How does a small helical protein grip a surface where oily side chains lie among charged ones? It has to cover the hydrophobic groups while leaving the charges either water or a suitable partner. That is the problem at this site on Ferredoxin-4 (Ferredoxin IV), from unclassified Candidatus Peregrinibacteria.

The target sequence is: MPKITNKTTGAGAECAAGVSFREVAQSQNLDIPFGCESGICSTCLIHIRSGAENLNPKTEQEEFTLEAREAGPEVRLGCQCIVNGDIEFEQ

We start from an 87-residue minibinder: GPIENVMFAVYGEAIRRAGLSKRRAMRFAVQVAKLMFRNGVGRHDRRLALRIAENTVREFYRRGELSRREARIALEIVREEVRRYFQ

Folding the sequences together gives this model.
Amino acid sequence: MPKITNKTTGAGAECAAGVSFREVAQSQNLDIPFGCESGICSTCLIHIRSGAENLNPKTEQEEFTLEAREAGPEVRLGCQCIVNGDIEFEQ
Amino acid sequence: GPIENVMFAVYGEAIRRAGLSKRRAMRFAVQVAKLMFRNGVGRHDRRLALRIAENTVREFYRRGELSRREARIALEIVREEVRRYFQ
């Protein structure tokens, strides 16, 4: 089963492949702290540290938003992520 | 948030009303949003948001990345969408 690990806190959750990152984070109480006030998707910003190949490709919306925010290549919007294998992320 | 909302609305309207290609519309809309993020624009900063968006239109026109007609339409678009999403 895919495992999602928050390297900042050490918290982890297991999920079925193909489940949205947001659903797993909410249902398994990965209570991700809010780091900014920007509103839409800013609370979803995560840094993938390993397993990026286990996520769906960036969505078009994600690419626009991340480019506008000048985010690094490891950054994803958690609300756009579908988990298909193990990942490690930081906030 | 309001910056992302303006970005996506401007993208769609630039294609629909000004006839920009997807690539050109994306470059313009993303640049508007990028400059708003860089300047810390919040939902209550309508005047600053508008100034940034209008200046972006003018810069694209000056650089030849928008025609005169496209720039006039882009000004209408950014004014409408900034008004819609910022206070």

All structures and binding effects described here are computed, not measured. Each design is made from the running best and compared with it.

Q: What happens if we make the substitution K34E in the binder's second helix?

A: It is predicted to be strongly deleterious. Binder K34 lies against target A68 and E70, whereas the variant cannot be placed reliably on the target. A likely reason is repulsion between the new carboxylate and E70.

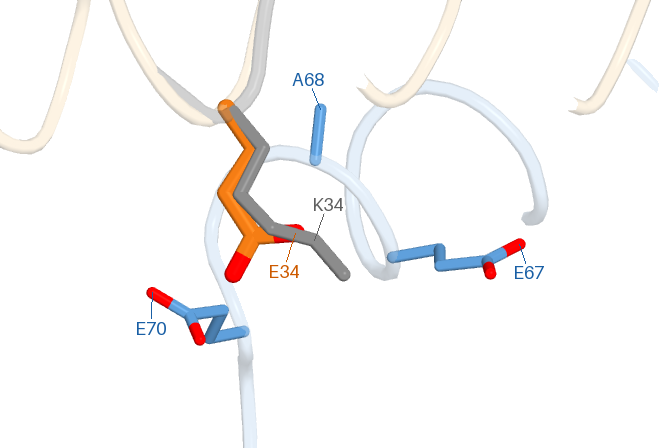
K34E beside target E67, A68 and E70, with the old side chain gray, the new one orange and target residues blue. In every panel, a dashed line is a polar contact in that particular model; the discussion ignores those that don't recur across predictions.

Q: What about its neighbor, with A33Y?

A: The calculation heavily disfavors it. Binder A33 only grazes target A68, and with tyrosine no dependable binding arrangement emerges. There may be too little room for a ring.

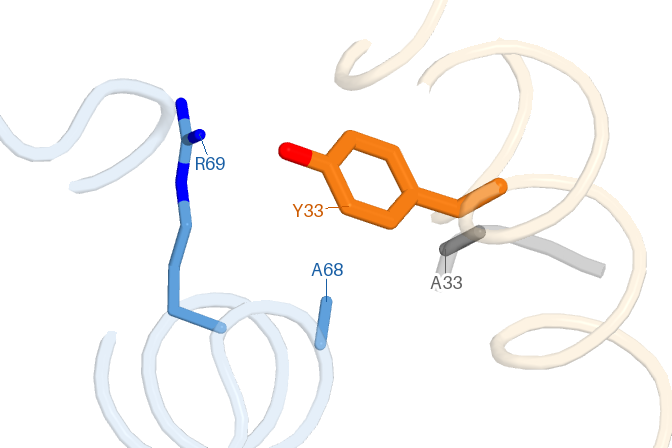
A33Y near target A68 and R69.

Q: Suppose we combine F8M and Y11A in the first helix with F37K in the second?

A: The modelled interaction gets much weaker. Originally, binder F8 rests on target Q61 and F64, Y11 on target F64, and F37 on target A68 and R69. Removing all three rings leaves the complex ill defined, though we cannot say which loss matters most.

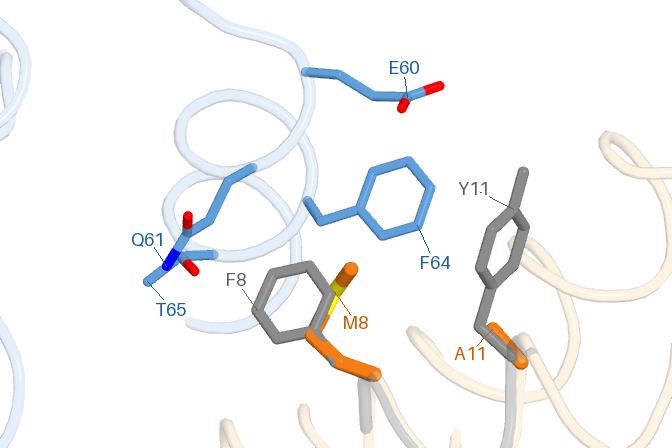
F8M and Y11A with target E60, Q61, F64 and T65.

Q: What does Y11N do on its own?

A: It is predicted to be neutral. Asparagine touches target F64 as tyrosine does, suggesting that this position can do without a ring. The starting design remains the running best.

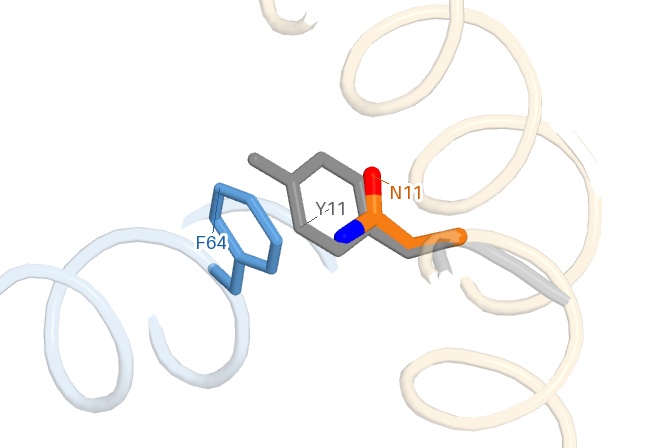
Y11N beside target F64.

Q: How do Y11R, F37I and R38N fare together?

A: They are predicted to destabilize the complex severely, leaving its geometry uncertain. Two contacting rings disappear, along with the charge that lets binder R38 form a salt bridge with target E70. Any of these could contribute.

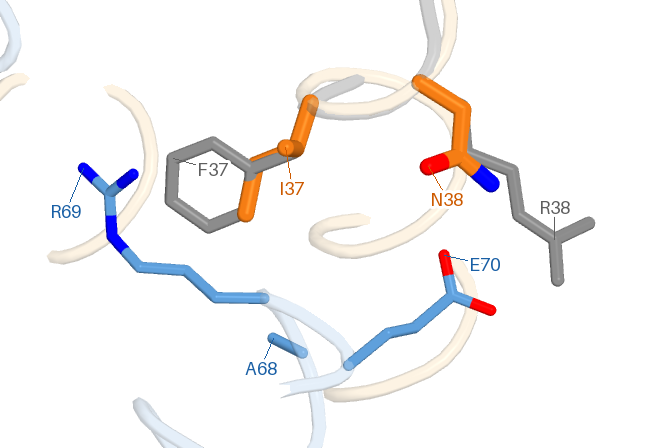
F37I and R38N with target A68, R69 and E70.

Q: And G1S at the binder's tip, with N5Y in the first helix and M26R in the second?

A: This design is favored by the calculation and becomes the running best. Binder Y5 packs against target I40, which asparagine only brushes. Binder R26 keeps methionine's contact with target F64 and adds a salt bridge to target E67, since arginine offers both a hydrocarbon stem and a charged tip. Binder S1 makes no lasting contact, while target A68 gains binder M7 as a partner and loses K34. Y5 and R26 plausibly explain the gain, but neither is isolated here.

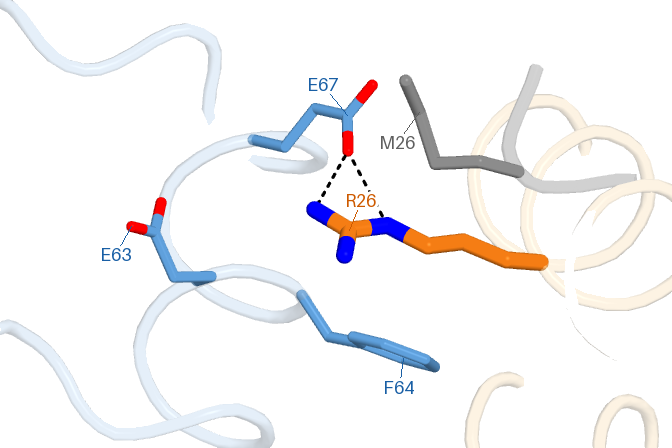
M26R with target E63, F64 and E67.

Q: What follows from adding K34R, with R63N and E76R in the binder's third and fourth helices?

A: The modelled interaction is about unchanged, so none is kept. Binder R34 retains the contact with target E70, reaches A68 and forms a salt bridge with E67, while the other two positions stay off the interface. The added contacts bring no evident net benefit.

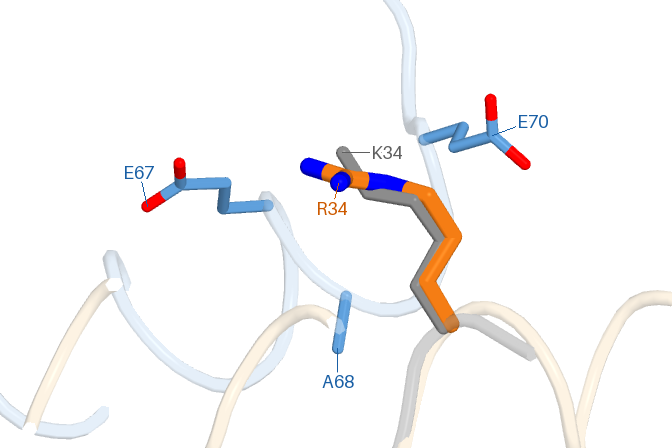
K34R with target E67, A68 and E70.

Q: How does the first helix respond to M7V?

A: The substitution is predicted to be deleterious. Binder M7 spans target F64 and A68, but the shorter, branched valine reaches only F64. Binder F8 also loses target F64, and target A68 trades binder V30 for A33. Methionine's reach seems useful here.

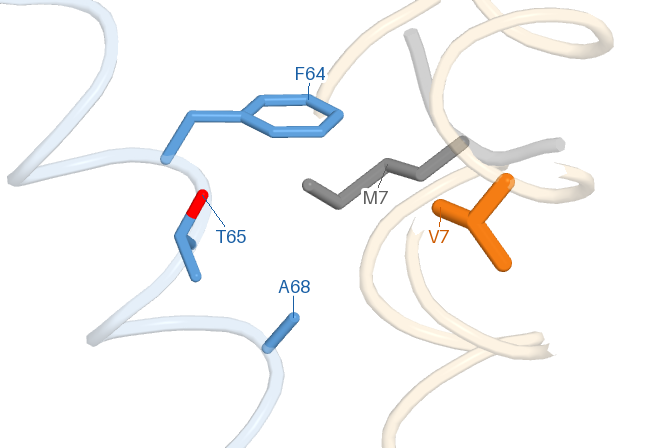
M7V with target F64, T65 and A68.

Q: What if the second helix takes A33L, F37W and R38N?

A: The calculation strongly disfavors this design and finds no convincing placement for it. Two side chains facing target A68 grow, and the arginine that pairs with target E70 goes. Crowding, lost charge or both may be responsible.

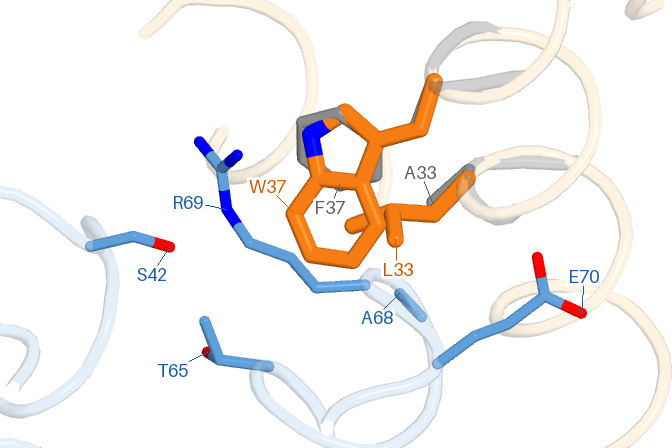
F37W and A33L near target S42, T65, A68, R69 and E70.

Q: What do you expect from F8N in the first helix?

A: It is predicted to stabilize the complex, and it joins the running best. Binder F8 lies against target I40, Q61 and F64. Asparagine still touches I40 and F64, and now hydrogen bonds to Q61. Pairing one amide with another apparently outweighs the loss of the ring and of binder V30's contact with target A68.

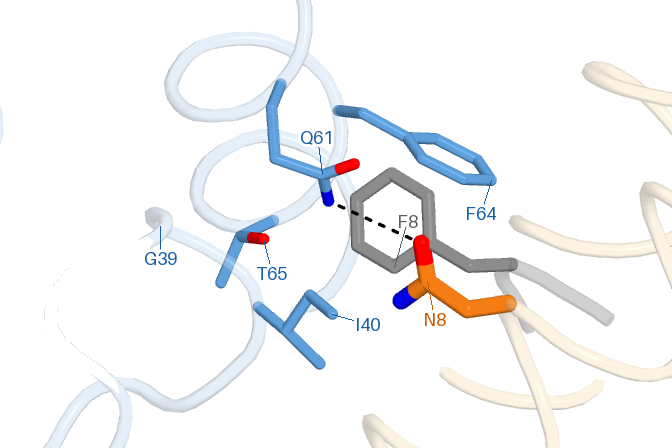
F8N with target I40, Q61 and F64.

Q: How does K34E behave in this new background?

A: Again the modelled interaction gets far weaker, with no trustworthy bound structure. Binder K34 still sits against target E70, so charge repulsion remains the natural inference.

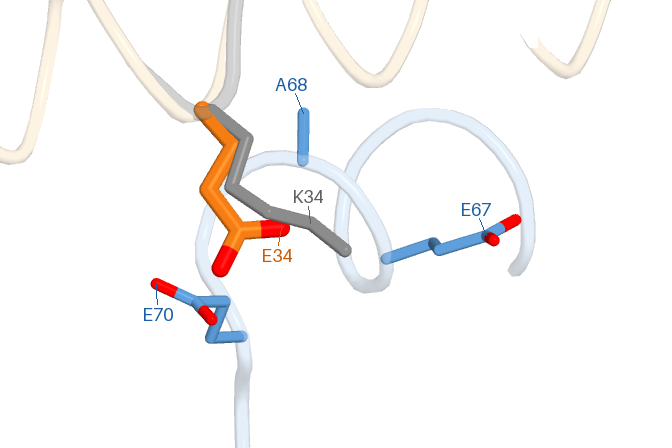
K34E near target E67, A68 and E70.

Q: And K34R by itself?

A: The predicted effect is neutral, and lysine stays. Arginine keeps the contact with target E70, adding a salt bridge to it and a hydrogen bond to the backbone of target E67. Either positive side chain seems to serve, perhaps because the new bonds merely replace bonds to water.

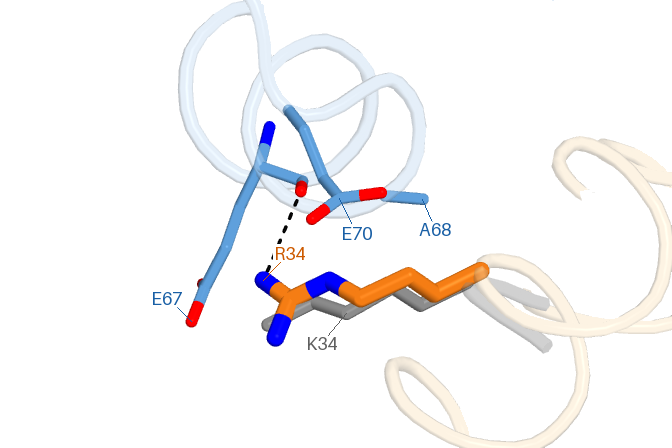
K34R beside target E67, A68 and E70.

Q: Back in the first helix, what does Y5K do?

A: It is disfavored by the calculation. Binder Y5 covers target I40, whereas lysine finds no steady partner. A broad ring probably suits that hydrophobic side chain better than a flexible, charged one does.

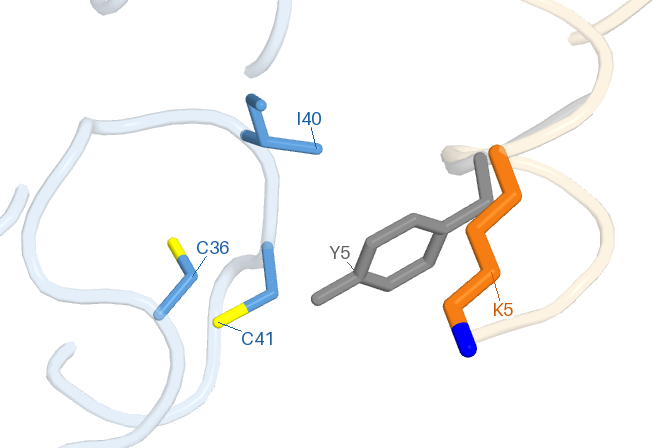
Y5K with target C36, I40 and C41.

Q: Where do E4D, N8E and K34R together take us?

A: To a much weaker modelled interaction. Binder E4 touches target I40 and C41, hydrogen bonds to the side chain and backbone of S42, and forms a salt bridge with R69. The shorter aspartate keeps all but I40. Binder E8 holds on to target I40 and Q61 but loses F64, and binder R34 bonds to the backbone of target E67. Since K34R alone is neutral, suspicion falls on the other two, though the modest contact losses do not fully explain so large a drop.

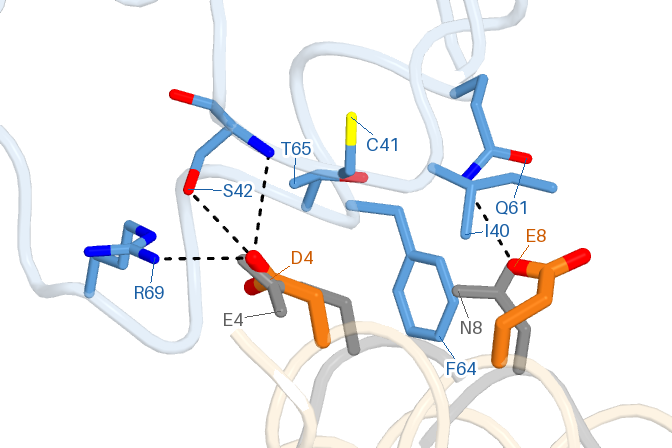
E4D and N8E with target I40, C41, S42, Q61, F64 and R69.

Q: What comes of combining Y11F, A33L and R38T?

A: The set is predicted to be highly deleterious, and no reliable complex forms in the model. Phenylalanine preserves the ring that faces target F64, so likelier causes are extra bulk beside target A68 and removal of the salt bridge to target E70.

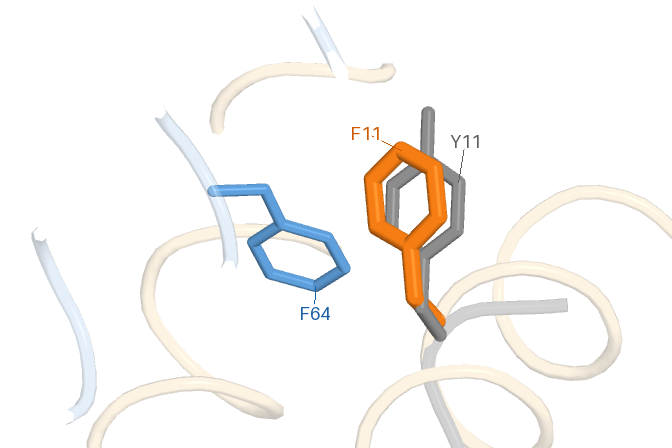
Y11F beside target F64.

Q: How about E4A, Y11I and R26K?

A: Together they are predicted to destabilize the complex greatly. Binder A4 keeps only target I40, giving up C41, S42 and R69. Binder I11 and K26 still touch target F64, but K26 pairs with target E60 in place of E67. Elsewhere, binder K22 also pairs with E60, target A68 trades binder M7 for V30, and binder N8 loses F64. Losing the glutamate's polar network is a plausible cause, though not an isolated one.

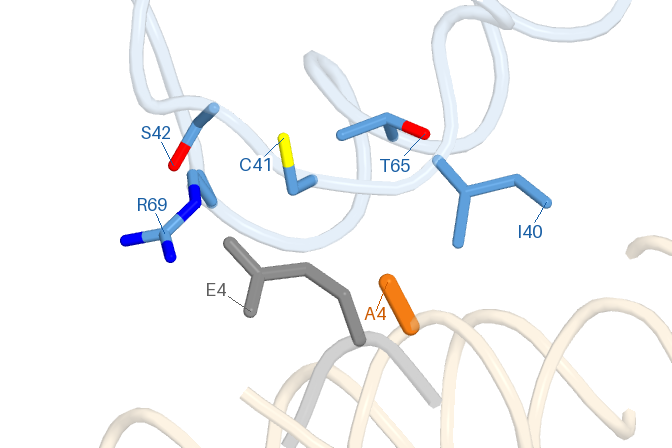
E4A with target I40, C41, S42 and R69.

Q: What is the effect of Y5E?

A: The modelled interaction gets weaker. Glutamate fails to keep tyrosine's hold on target I40, binder E4 loses I40 too, and binder N8 loses target F64. With either charge disfavored at position 5, lost packing is the likely common cause.

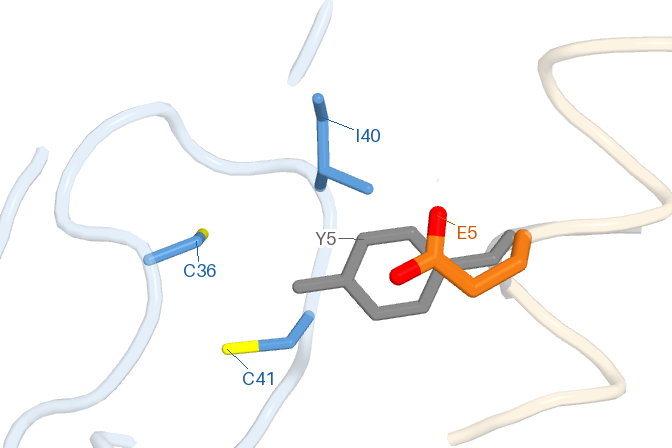
Y5E with target C36, I40 and C41.

The best design overall carries G1S, N5Y, F8N and M26R, and the calculation strongly favors it over the start, with a confidently predicted interface.

Its sequence is: SPIEYVMNAVYGEAIRRAGLSKRRARRFAVQVAKLMFRNGVGRHDRRLALRIAENTVREFYRRGELSRREARIALEIVREEVRRYFQ

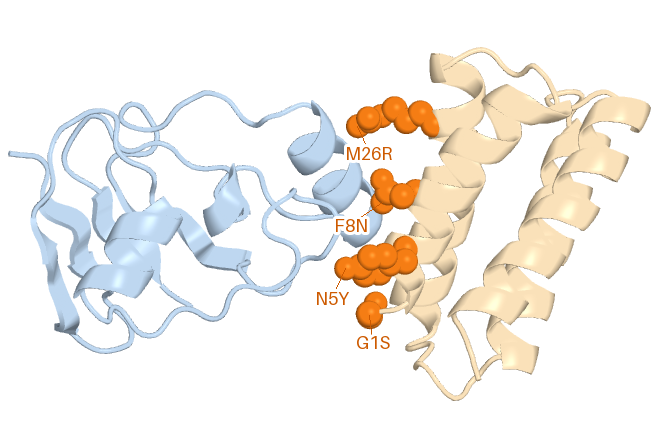
The final complex, with the target pale blue, the binder pale orange and side chains that differ from the start as orange spheres.

What, then, does this target want? On the binder's first helix, the predictions favor glutamate at position 4 to link target S42 and R69, tyrosine at 5 to cover target I40, a long hydrophobic side chain at 7 to span target F64 and A68, and a neutral amide at 8 to pair with target Q61. Position 11 accepts tyrosine or asparagine.

On the second helix, the favored design has arginine at 26 against target F64 and E67, valine at 30 on the same pair, and phenylalanine at 37 over target A68 and R69. Positive side chains face target E70: lysine or arginine at 34, and arginine at 38. The evidence for 26, 37 and 38 comes only from combined substitutions, and 30 is untested.

The predictions argue against an acid at binder position 34, bulk at 33, a charge at 5 and a shorter side chain at 7. Less directly, they also argue against trimming binder E4 or replacing binder F37 and R38.